# Fitting a two-helix minibinder to the surface of EbsC

How does a small protein grip a surface where hydrophobic side chains lie among charges, amides and exposed backbone? Covering nonpolar atoms generally helps, but every polar group covered along with them gives up water and needs something in return. That is the problem at this site on EbsC, a putative Cys-tRNA(Pro)/Cys-tRNA(Cys) deacylase from Enterococcus faecalis.

Here is the target: MAKKKTQQKTNAMRMVEQHKVPYKEYEFAWSEDHLSAESVAESLGIEKGRIFKTLVTVGNKTGPVVAVIPGNQELDLKKLAKASGNKKVEMLHLKDLEATTGYIRGGCSPIGMKKQFPTYLAEEAQQYSAIIVSAGKRGMQIELAPEAILSLTNGQFAEITTKE

And here is our starting binder, 66 residues forming two helices joined by a loop: MITEEQREKIIKLAKKLIKRGKRSLERFKKTWPDASEEQREAFFKFLLKALLKEFENKAKEIIKEQ

In silico complex, binder last:
């Protein structure tokens, strides 16, 4: 008798459930080939602008700084530096991602990292009642309110995309 | 000392955030119509926390403007 489709809950999933916030899970086939936010949106049949990617940078004063932006947009490092009180931020090297966040490439959630880092959610999220971010493992996304993400990360909205 | 102009800007900010918060709560109800009372309360607390943090940060910016 087949059974299982038991999924181990990630830190992100555990925190969302622990705080009793409604959320929805999405599964998709993950691959090493460019798995862009656009590809994920097409796989799930959802609006591209509602999928957000989590990027980790390193600021010269604060250390790691987390940015959550629409997957179809690019991070503005100067805007992020200003918002986070750093003179300069640069992308965290992929080899350091797991040691820093506890998540691997393609499965990095803003929620439930090993430590609470300064977190900035792009203001574009305000136009949506719910957005989609990594659930903290490859092939899994979660959808929840932007305000829940901010509270779970002790983060704030900021202008951090290259879009004006 | 907070000037009259700064005070007016802070009051405007508070009104703007309250209006936005009301809209966010309304949209939450539409997106999650089956949310339990416990889930609605959790979202409201998260919304309040986010708005208070934004108010504090932006009010500090207004006060720093000389």
């Amino acid at each position: 008798m087949a059974k299982k489709k038991t999924q181990q809950k990630t830190n992100a999933m555990r925190m969302v459930e622990q705080h009793k916030v409604p959320y929805k899970e999405y599964e998709f086939a993950w691959s090493e080939d460019h798995l862009s936010a656009e590809s994920v949106a097409e796989s799930l049949g959802i609006e591209k602008g509602r999928i957000f990617k989590t990027l980790v940078t390193v600021g010269n004063k604060t250390g790691p700084v987390v940015a959550v932006i629409p997957g179809n947009q690019e991070l503005d490092l100067k805007k992020l530096a200003k918002a986070s009180g750093n003179k300069k931020v640069e992308m965290l090297h992929l080899k350091d991602l797991e040691a820093t966040t506890g998540y691997i490439r393609g499965g990095c959630s803003p929620i439930g990292m090993k430590k609470q880092f300064p977190t900035y959610l792009a203001e574009e999220a305000q136009q949506y009642s719910a957005i989609i971010v990594s659930a903290g493992k490859r092939g899994m996304q979660i959808e929840l309110a932007p305000e829940a993400i901010l509270s779970l990360t002790n983060g704030q909205f900021a202008e951090i995309t290259t879009k004006e | 000392m907070i000037t009259e102009e700064q005070r007016e800007k802070i009051i405007k900010l508070a009104k703007k955030l309250i209006k936005r918060g009301k809209r966010s709560l309304e949209r939450f109800k539409k997106t999650w119509p089956d949310a339990s009372e416990e889930q609605r309360e959790a979202f409201f607390k998260f919304l309040l926390k986010a708005l208070l943090k934004e108010f504090e940060n932006k009010a500090k910016e207004i006060i720093k403007e000389q």

Every structure and every shift in binding we discuss comes from computation, not measurement. Each variant is built on, and compared with, the best design so far, which we call the parent.

## The polar edges

We begin with E38N and K53N, both in the binder's second helix, and the pair is predicted to bind slightly better. Glu38 forms a salt bridge with the target's Lys20, which the shorter, neutral Asn38 hardly reaches. Lys53 hydrogen-bonds to target Asn154 and lies against Gln156, whereas Asn53 bonds to the backbone of target Gly155. We cannot divide the credit, but that salt bridge seems dispensable. This variant becomes the parent.

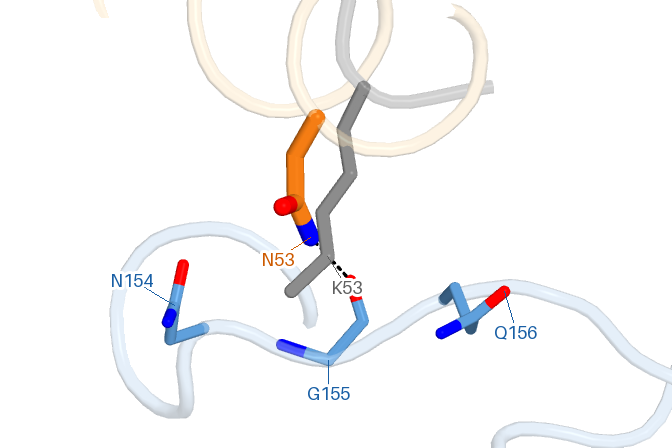
K53N beside target Asn154, Gly155 and Gln156, with the old side chain in gray, the new one in orange and target residues in blue. Here and below, any dashes link polar atoms that lie close in one sampled model; the description keeps to bonds found in a majority of the models.

Next come R27T in the first helix and A42Q in the second, a combination computed to be unfavorable. Arg27 reaches the backbone of target Gln126 and rests on Ser129; Thr27 only grazes that serine. The binder's Arg20 also loses target Gln126 and Phe157. Gln42 keeps contact with target Lys20 and adds His19, apparently too little compensation. Threonine may simply be too short, and we keep the parent.

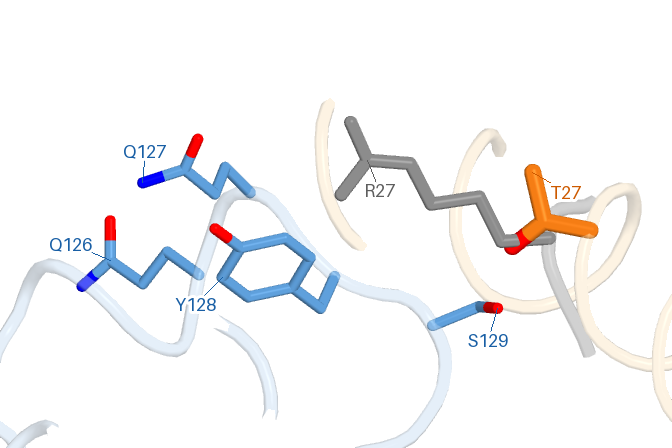
R27T with the target stretch from Gln126 to Ser129.

## The loop and the second helix

With W32Y in the loop and A50K in the second helix, the design is predicted to bind far worse. In the parent, Trp32 lies across the target's Pro22, Tyr23 and Lys24, while Ala50 sits close against target Glu147, Leu150 and Ser151. The variant cannot be placed reliably, so we have no new contacts to read. A smaller ring may cover too little, or a long, charged lysine may not fit.

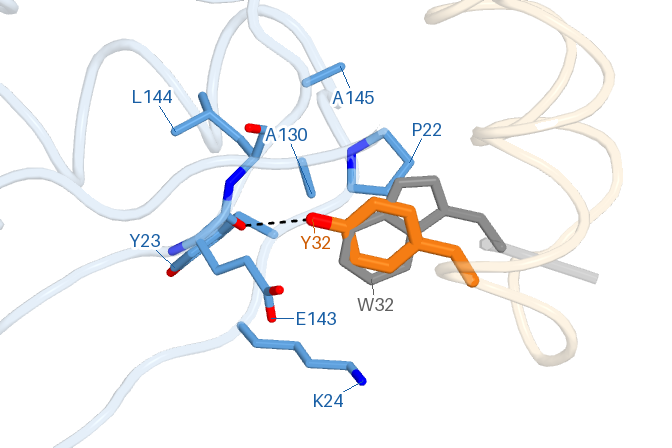
W32Y among target residues including Pro22, Tyr23, Lys24 and Leu144.

Pairing W32F with the second-helix replacement F43Y is computed to be strongly unfavorable. The parent's Phe43 touches target Ala145, and tyrosine adds a hydroxyl to that ring, while the loop gives up the breadth and the NH group of its indole. Again no trustworthy binding arrangement emerges, and this variant alone cannot tell us which change matters.

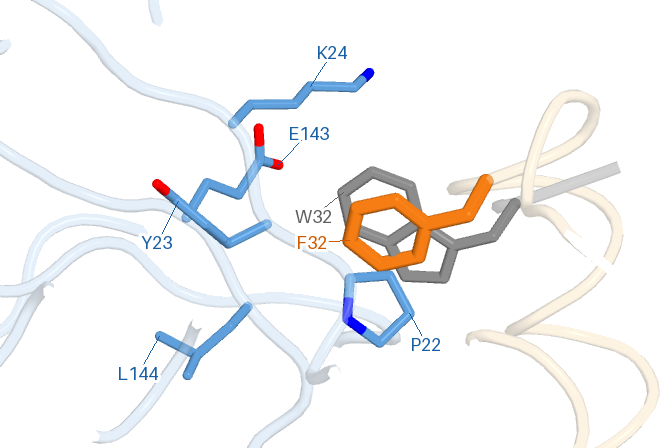
W32F with target Pro22, Tyr23, Lys24, Glu143 and Leu144.

What about W32L together with N57W, late in the second helix? Predicted binding is far worse. The loop trades a flat aromatic surface for a smaller, branched one, and a bulky indole replaces the amide that rests on target Gln156. Either could disturb the fit, but the binder's position is too uncertain to say. The parent stands.

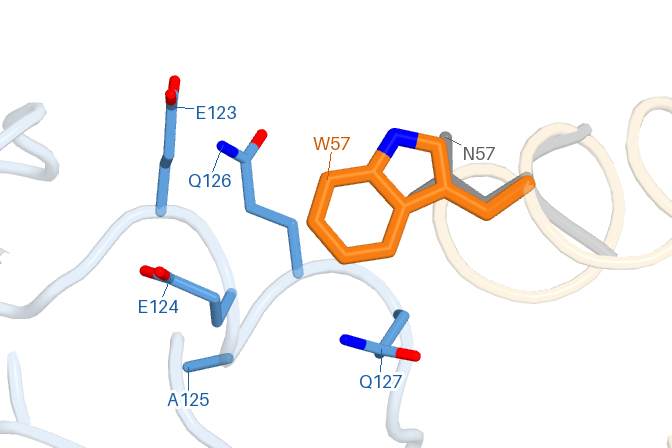
N57W, with the old binder laid onto the new pose and target Glu123 through Gln127 drawn.

## The hydrophobic center

F46M and L48I, both in the second helix, are computed to be favorable together. Phe46 occupies a patch formed by the target's His19, Val21, Ala148, Ser151 and Leu152. Met46 covers the same residues, though a backbone hydrogen bond to Ser151 disappears. Meanwhile the binder's Trp32 shifts from target Tyr23 and Lys24 toward Ala130, Leu144 and Ala145.

Flexible methionine may follow this surface better than a rigid ring. Position 48 makes no lasting target contact in either form, but it could act through the binder's fold. We carry both replacements forward.

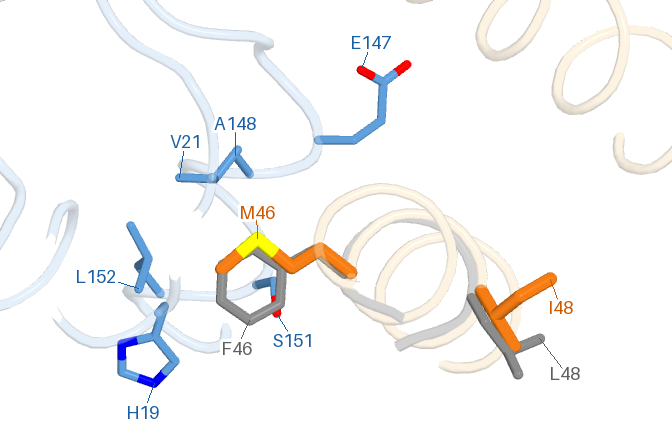
F46M and L48I, with target His19, Val21, Glu147, Ala148, Ser151 and Leu152.

Now we take F43Y alone, and predicted binding is essentially unchanged. Phe43 leans on target Ala145 and Glu147; Tyr43 keeps the alanine contact and hydrogen-bonds to the glutamate, while the binder's Trp32 returns to target Tyr23 and Lys24. The new bond perhaps only repays the cost of displacing water. We retain Phe43, and suspicion for the earlier W32F and F43Y result falls on the loop, although the parent has changed since then.

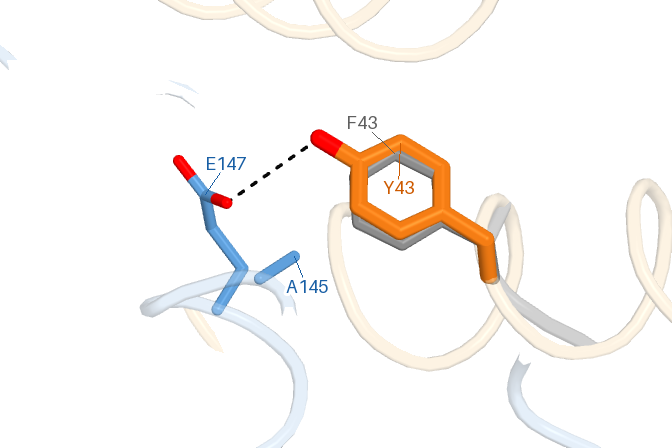
F43Y next to target Ala145 and Glu147.

## The first helix and the rim of the site

The variant with S24A and R27M, both in the first helix, is predicted to bind slightly better. Ser24 gives up its hydrogen bond to target Glu147, which alanine scarcely contacts. Arg27 gives up its bonds to the backbone of target Gln126 and Gln127, and Met27 instead lies along Tyr128 and Ser129. The binder's Trp32 again settles on target Tyr23 and Lys24. Nonpolar packing, along with alanine's preference for helices, may outweigh the lost bonds. This is our new parent.

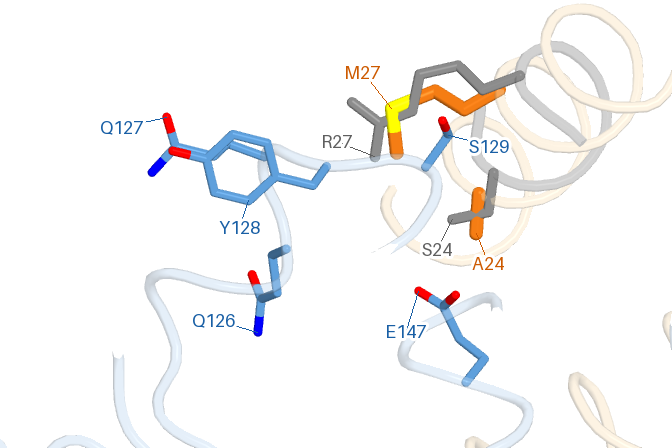
R27M and S24A, with target Gln126 through Ser129 and Glu147.

M27K and N53R put a positive charge on each helix, and the result is computed to be unfavorable. Lys27 recovers the backbone bonds to target Gln126 and Gln127 but leaves Tyr128. Arg53 bonds to the backbone of target Asn154 in place of Gly155. Further hydrogen bonds appear elsewhere, yet the variant is set aside. Exposed bonds compete with water, so they may be worth less than the packing lost.

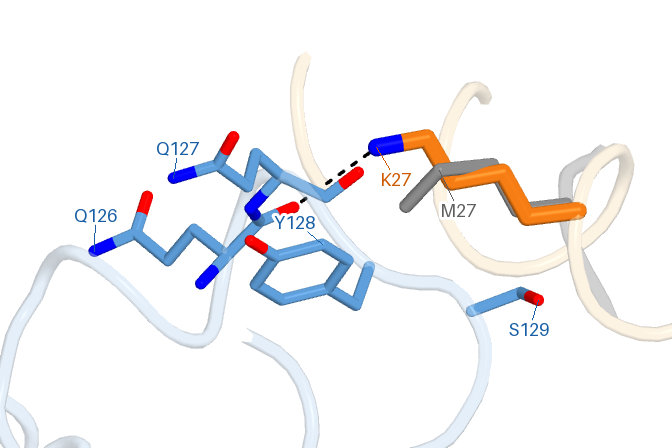
M27K alongside target Gln126, Gln127, Tyr128 and Ser129.

For N53K with N57V, the computed effect is about neutral. Lys53 exchanges the bond to target Gly155 for bonds to the backbone and side chain of Asn154. Val57, like the parent's asparagine, only brushes target Gln156. One polar arrangement seems about as useful as another at this end of the second helix, and the parent stays.

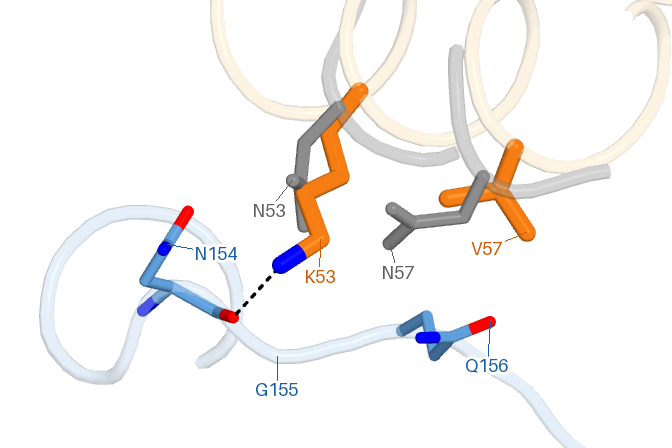
N53K and N57V near target Asn154, Gly155 and Gln156.

Back in the first helix, R20T and R23L give a variant predicted to bind far worse. The binder's Arg20 lies against target Gln126 and Phe157, while its Arg23 makes only glancing contact with target Gln127. Without these arginines there is no dependable model of the complex. Lost packing at position 20 is a plausible cause, but so is the removal of two positive charges.

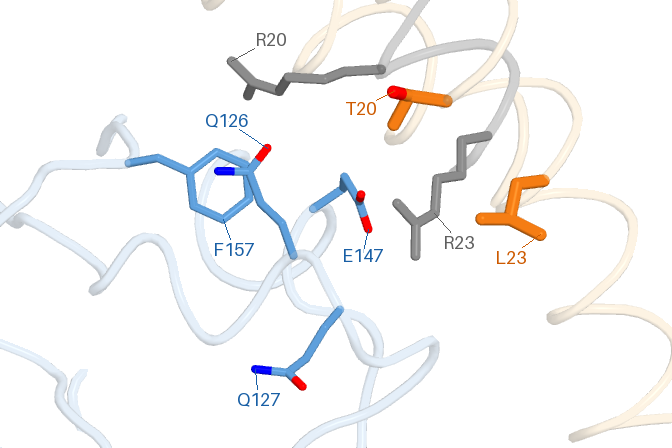
R20T and R23L, with target Gln126, Gln127, Glu147 and Phe157.

## Across the face, from loop to second helix

Combining M27K with W32F is computed to be highly unfavorable. Lys27 bonds to the backbone of target Gln126 and loses Tyr128, while Phe32 holds target Pro22 and Tyr23 but loses Lys24. The second helix loosens too: Phe43 leaves target Val21 and Glu147, and Ala50 leaves target Leu150. This suggests a poorer fit across the face, and neither replacement is kept.

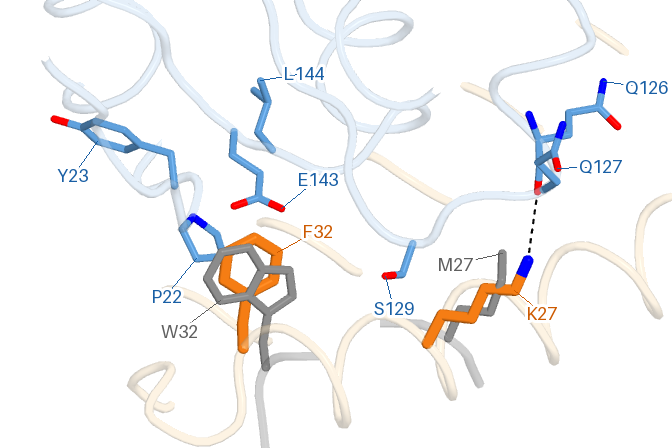
W32F and M27K, with target residues including Pro22, Tyr23, Gln126 and Ser129.

T31S, at the end of the first helix, and N53F are predicted to leave binding much as it is. Ser31 preserves threonine's hydrogen bond to target Ser129. Phe53 replaces the bond to target Gly155 with packing along Asn154, Gly155 and Gln156. Position 53 thus appears to accept quite different chemistries. We continue with the same parent.

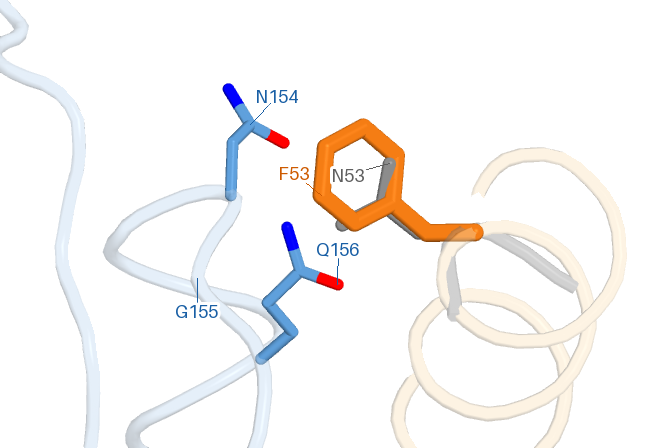
N53F with target Asn154, Gly155 and Gln156.

When W32F comes with M46H, the design is predicted to bind far worse. Phe32 touches the same target residues as tryptophan, so its contacts alone explain little. His46 gains a hydrogen bond to target Ser151 but loses Leu152, and the binder's Phe43 again leaves target Val21 and Glu147. A polar imidazole may suit this largely nonpolar patch poorly, though we cannot separate its effect from the loop's.

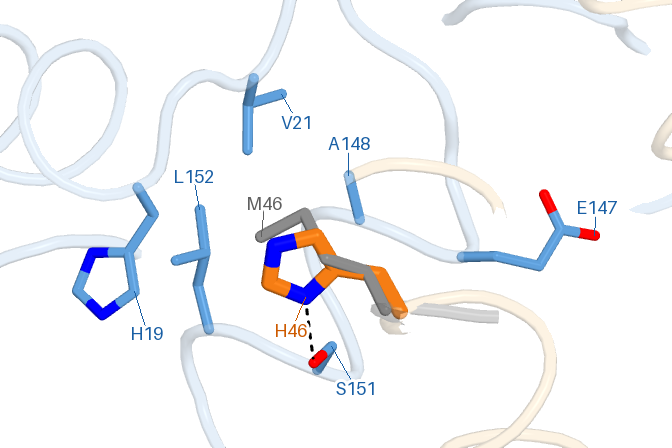
M46H among target His19, Val21, Glu147, Ala148, Ser151 and Leu152.

The single replacement A50V, in the second helix, is computed to be favorable. In this parent Ala50 touches only target Leu150, while valine reaches Glu147 and Ser151 as well. Elsewhere, the binder's Gln39 meets target Lys20, its Asn57 bonds to target Gln156, and its Asn53 releases target Gly155. Here the credit is unambiguous, and the likely reason is that two added methyl groups fill spare room without burying a charge. Val50 joins the parent.

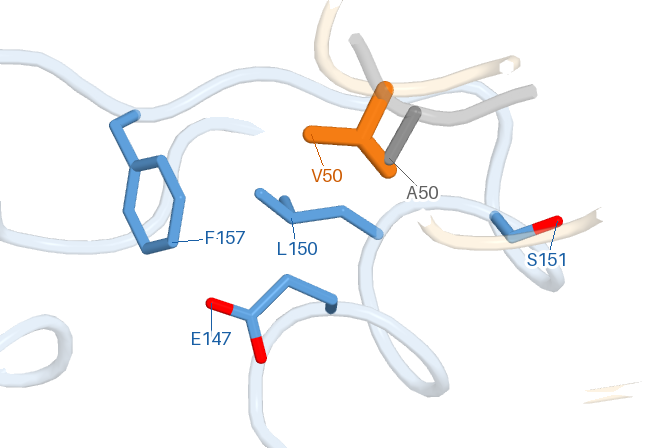
A50V with target Glu147, Leu150, Ser151 and Phe157.

W32F with N38E, which restores the starting glutamate, is predicted to bind worse. Phe32 keeps target Pro22 but trades Tyr23 and Lys24 for Ala130. Glu38 rests against target Lys20, as asparagine does, without recovering the salt bridge. The binder's Met27 also loses target Tyr128, and its Asn57 loses the bond to target Gln156. The smaller ring may again seat the loop less well, and we keep the parent.

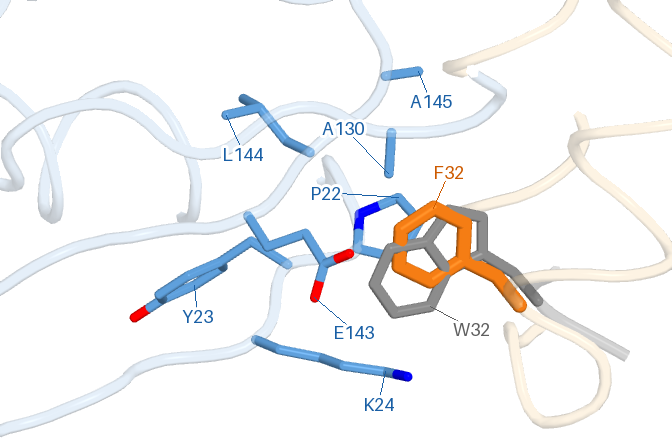
W32F with target residues including Pro22, Tyr23, Lys24 and Ala130.

## The whole interface

The best design overall carries S24A, R27M, E38N, F46M, L48I, A50V and K53N. It is predicted to bind far better than the start, and its interface is modelled with confidence.

Its sequence is: MITEEQREKIIKLAKKLIKRGKRALEMFKKTWPDASENQREAFFKMLIKVLLNEFENKAKEIIKEQ

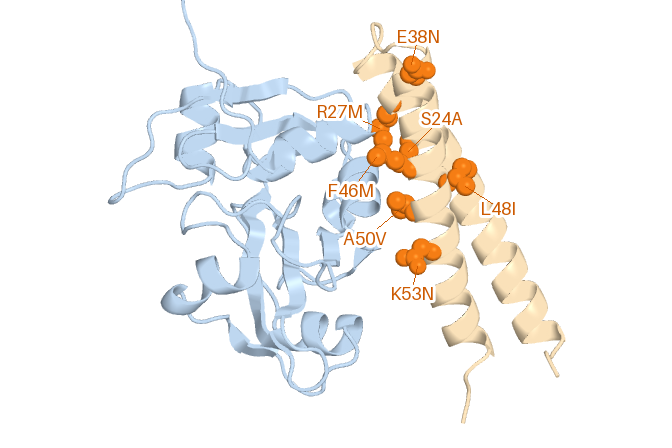
The final complex, with the target in pale blue, the binder in pale orange and side chains that differ from the start as orange spheres.

So what does this target want? At the center, the predictions favor well-fitted nonpolar side chains: a flexible methionine at binder position 46 against the target patch around Val21 and Leu152, and a compact valine at 50 against target Leu150. Position 43 accepts phenylalanine or tyrosine. In the loop they favor tryptophan at 32, over target Pro22, Tyr23 and Lys24. Every variant lacking it is predicted to bind worse, although each also carries a second replacement.

Along the first helix, the predictions favor keeping Arg20 and Arg23, pairing Ala24 with a Met27 that reaches target Tyr128, and offering target Ser129 a hydroxyl from position 31, where serine and threonine appear comparable. Position 53 is permissive. With the caution that paired replacements demand, they argue against a smaller side chain at 32, threonine or lysine at 27, histidine at 46 and lysine at 50, and more broadly against giving up close packing to gain a hydrogen bond.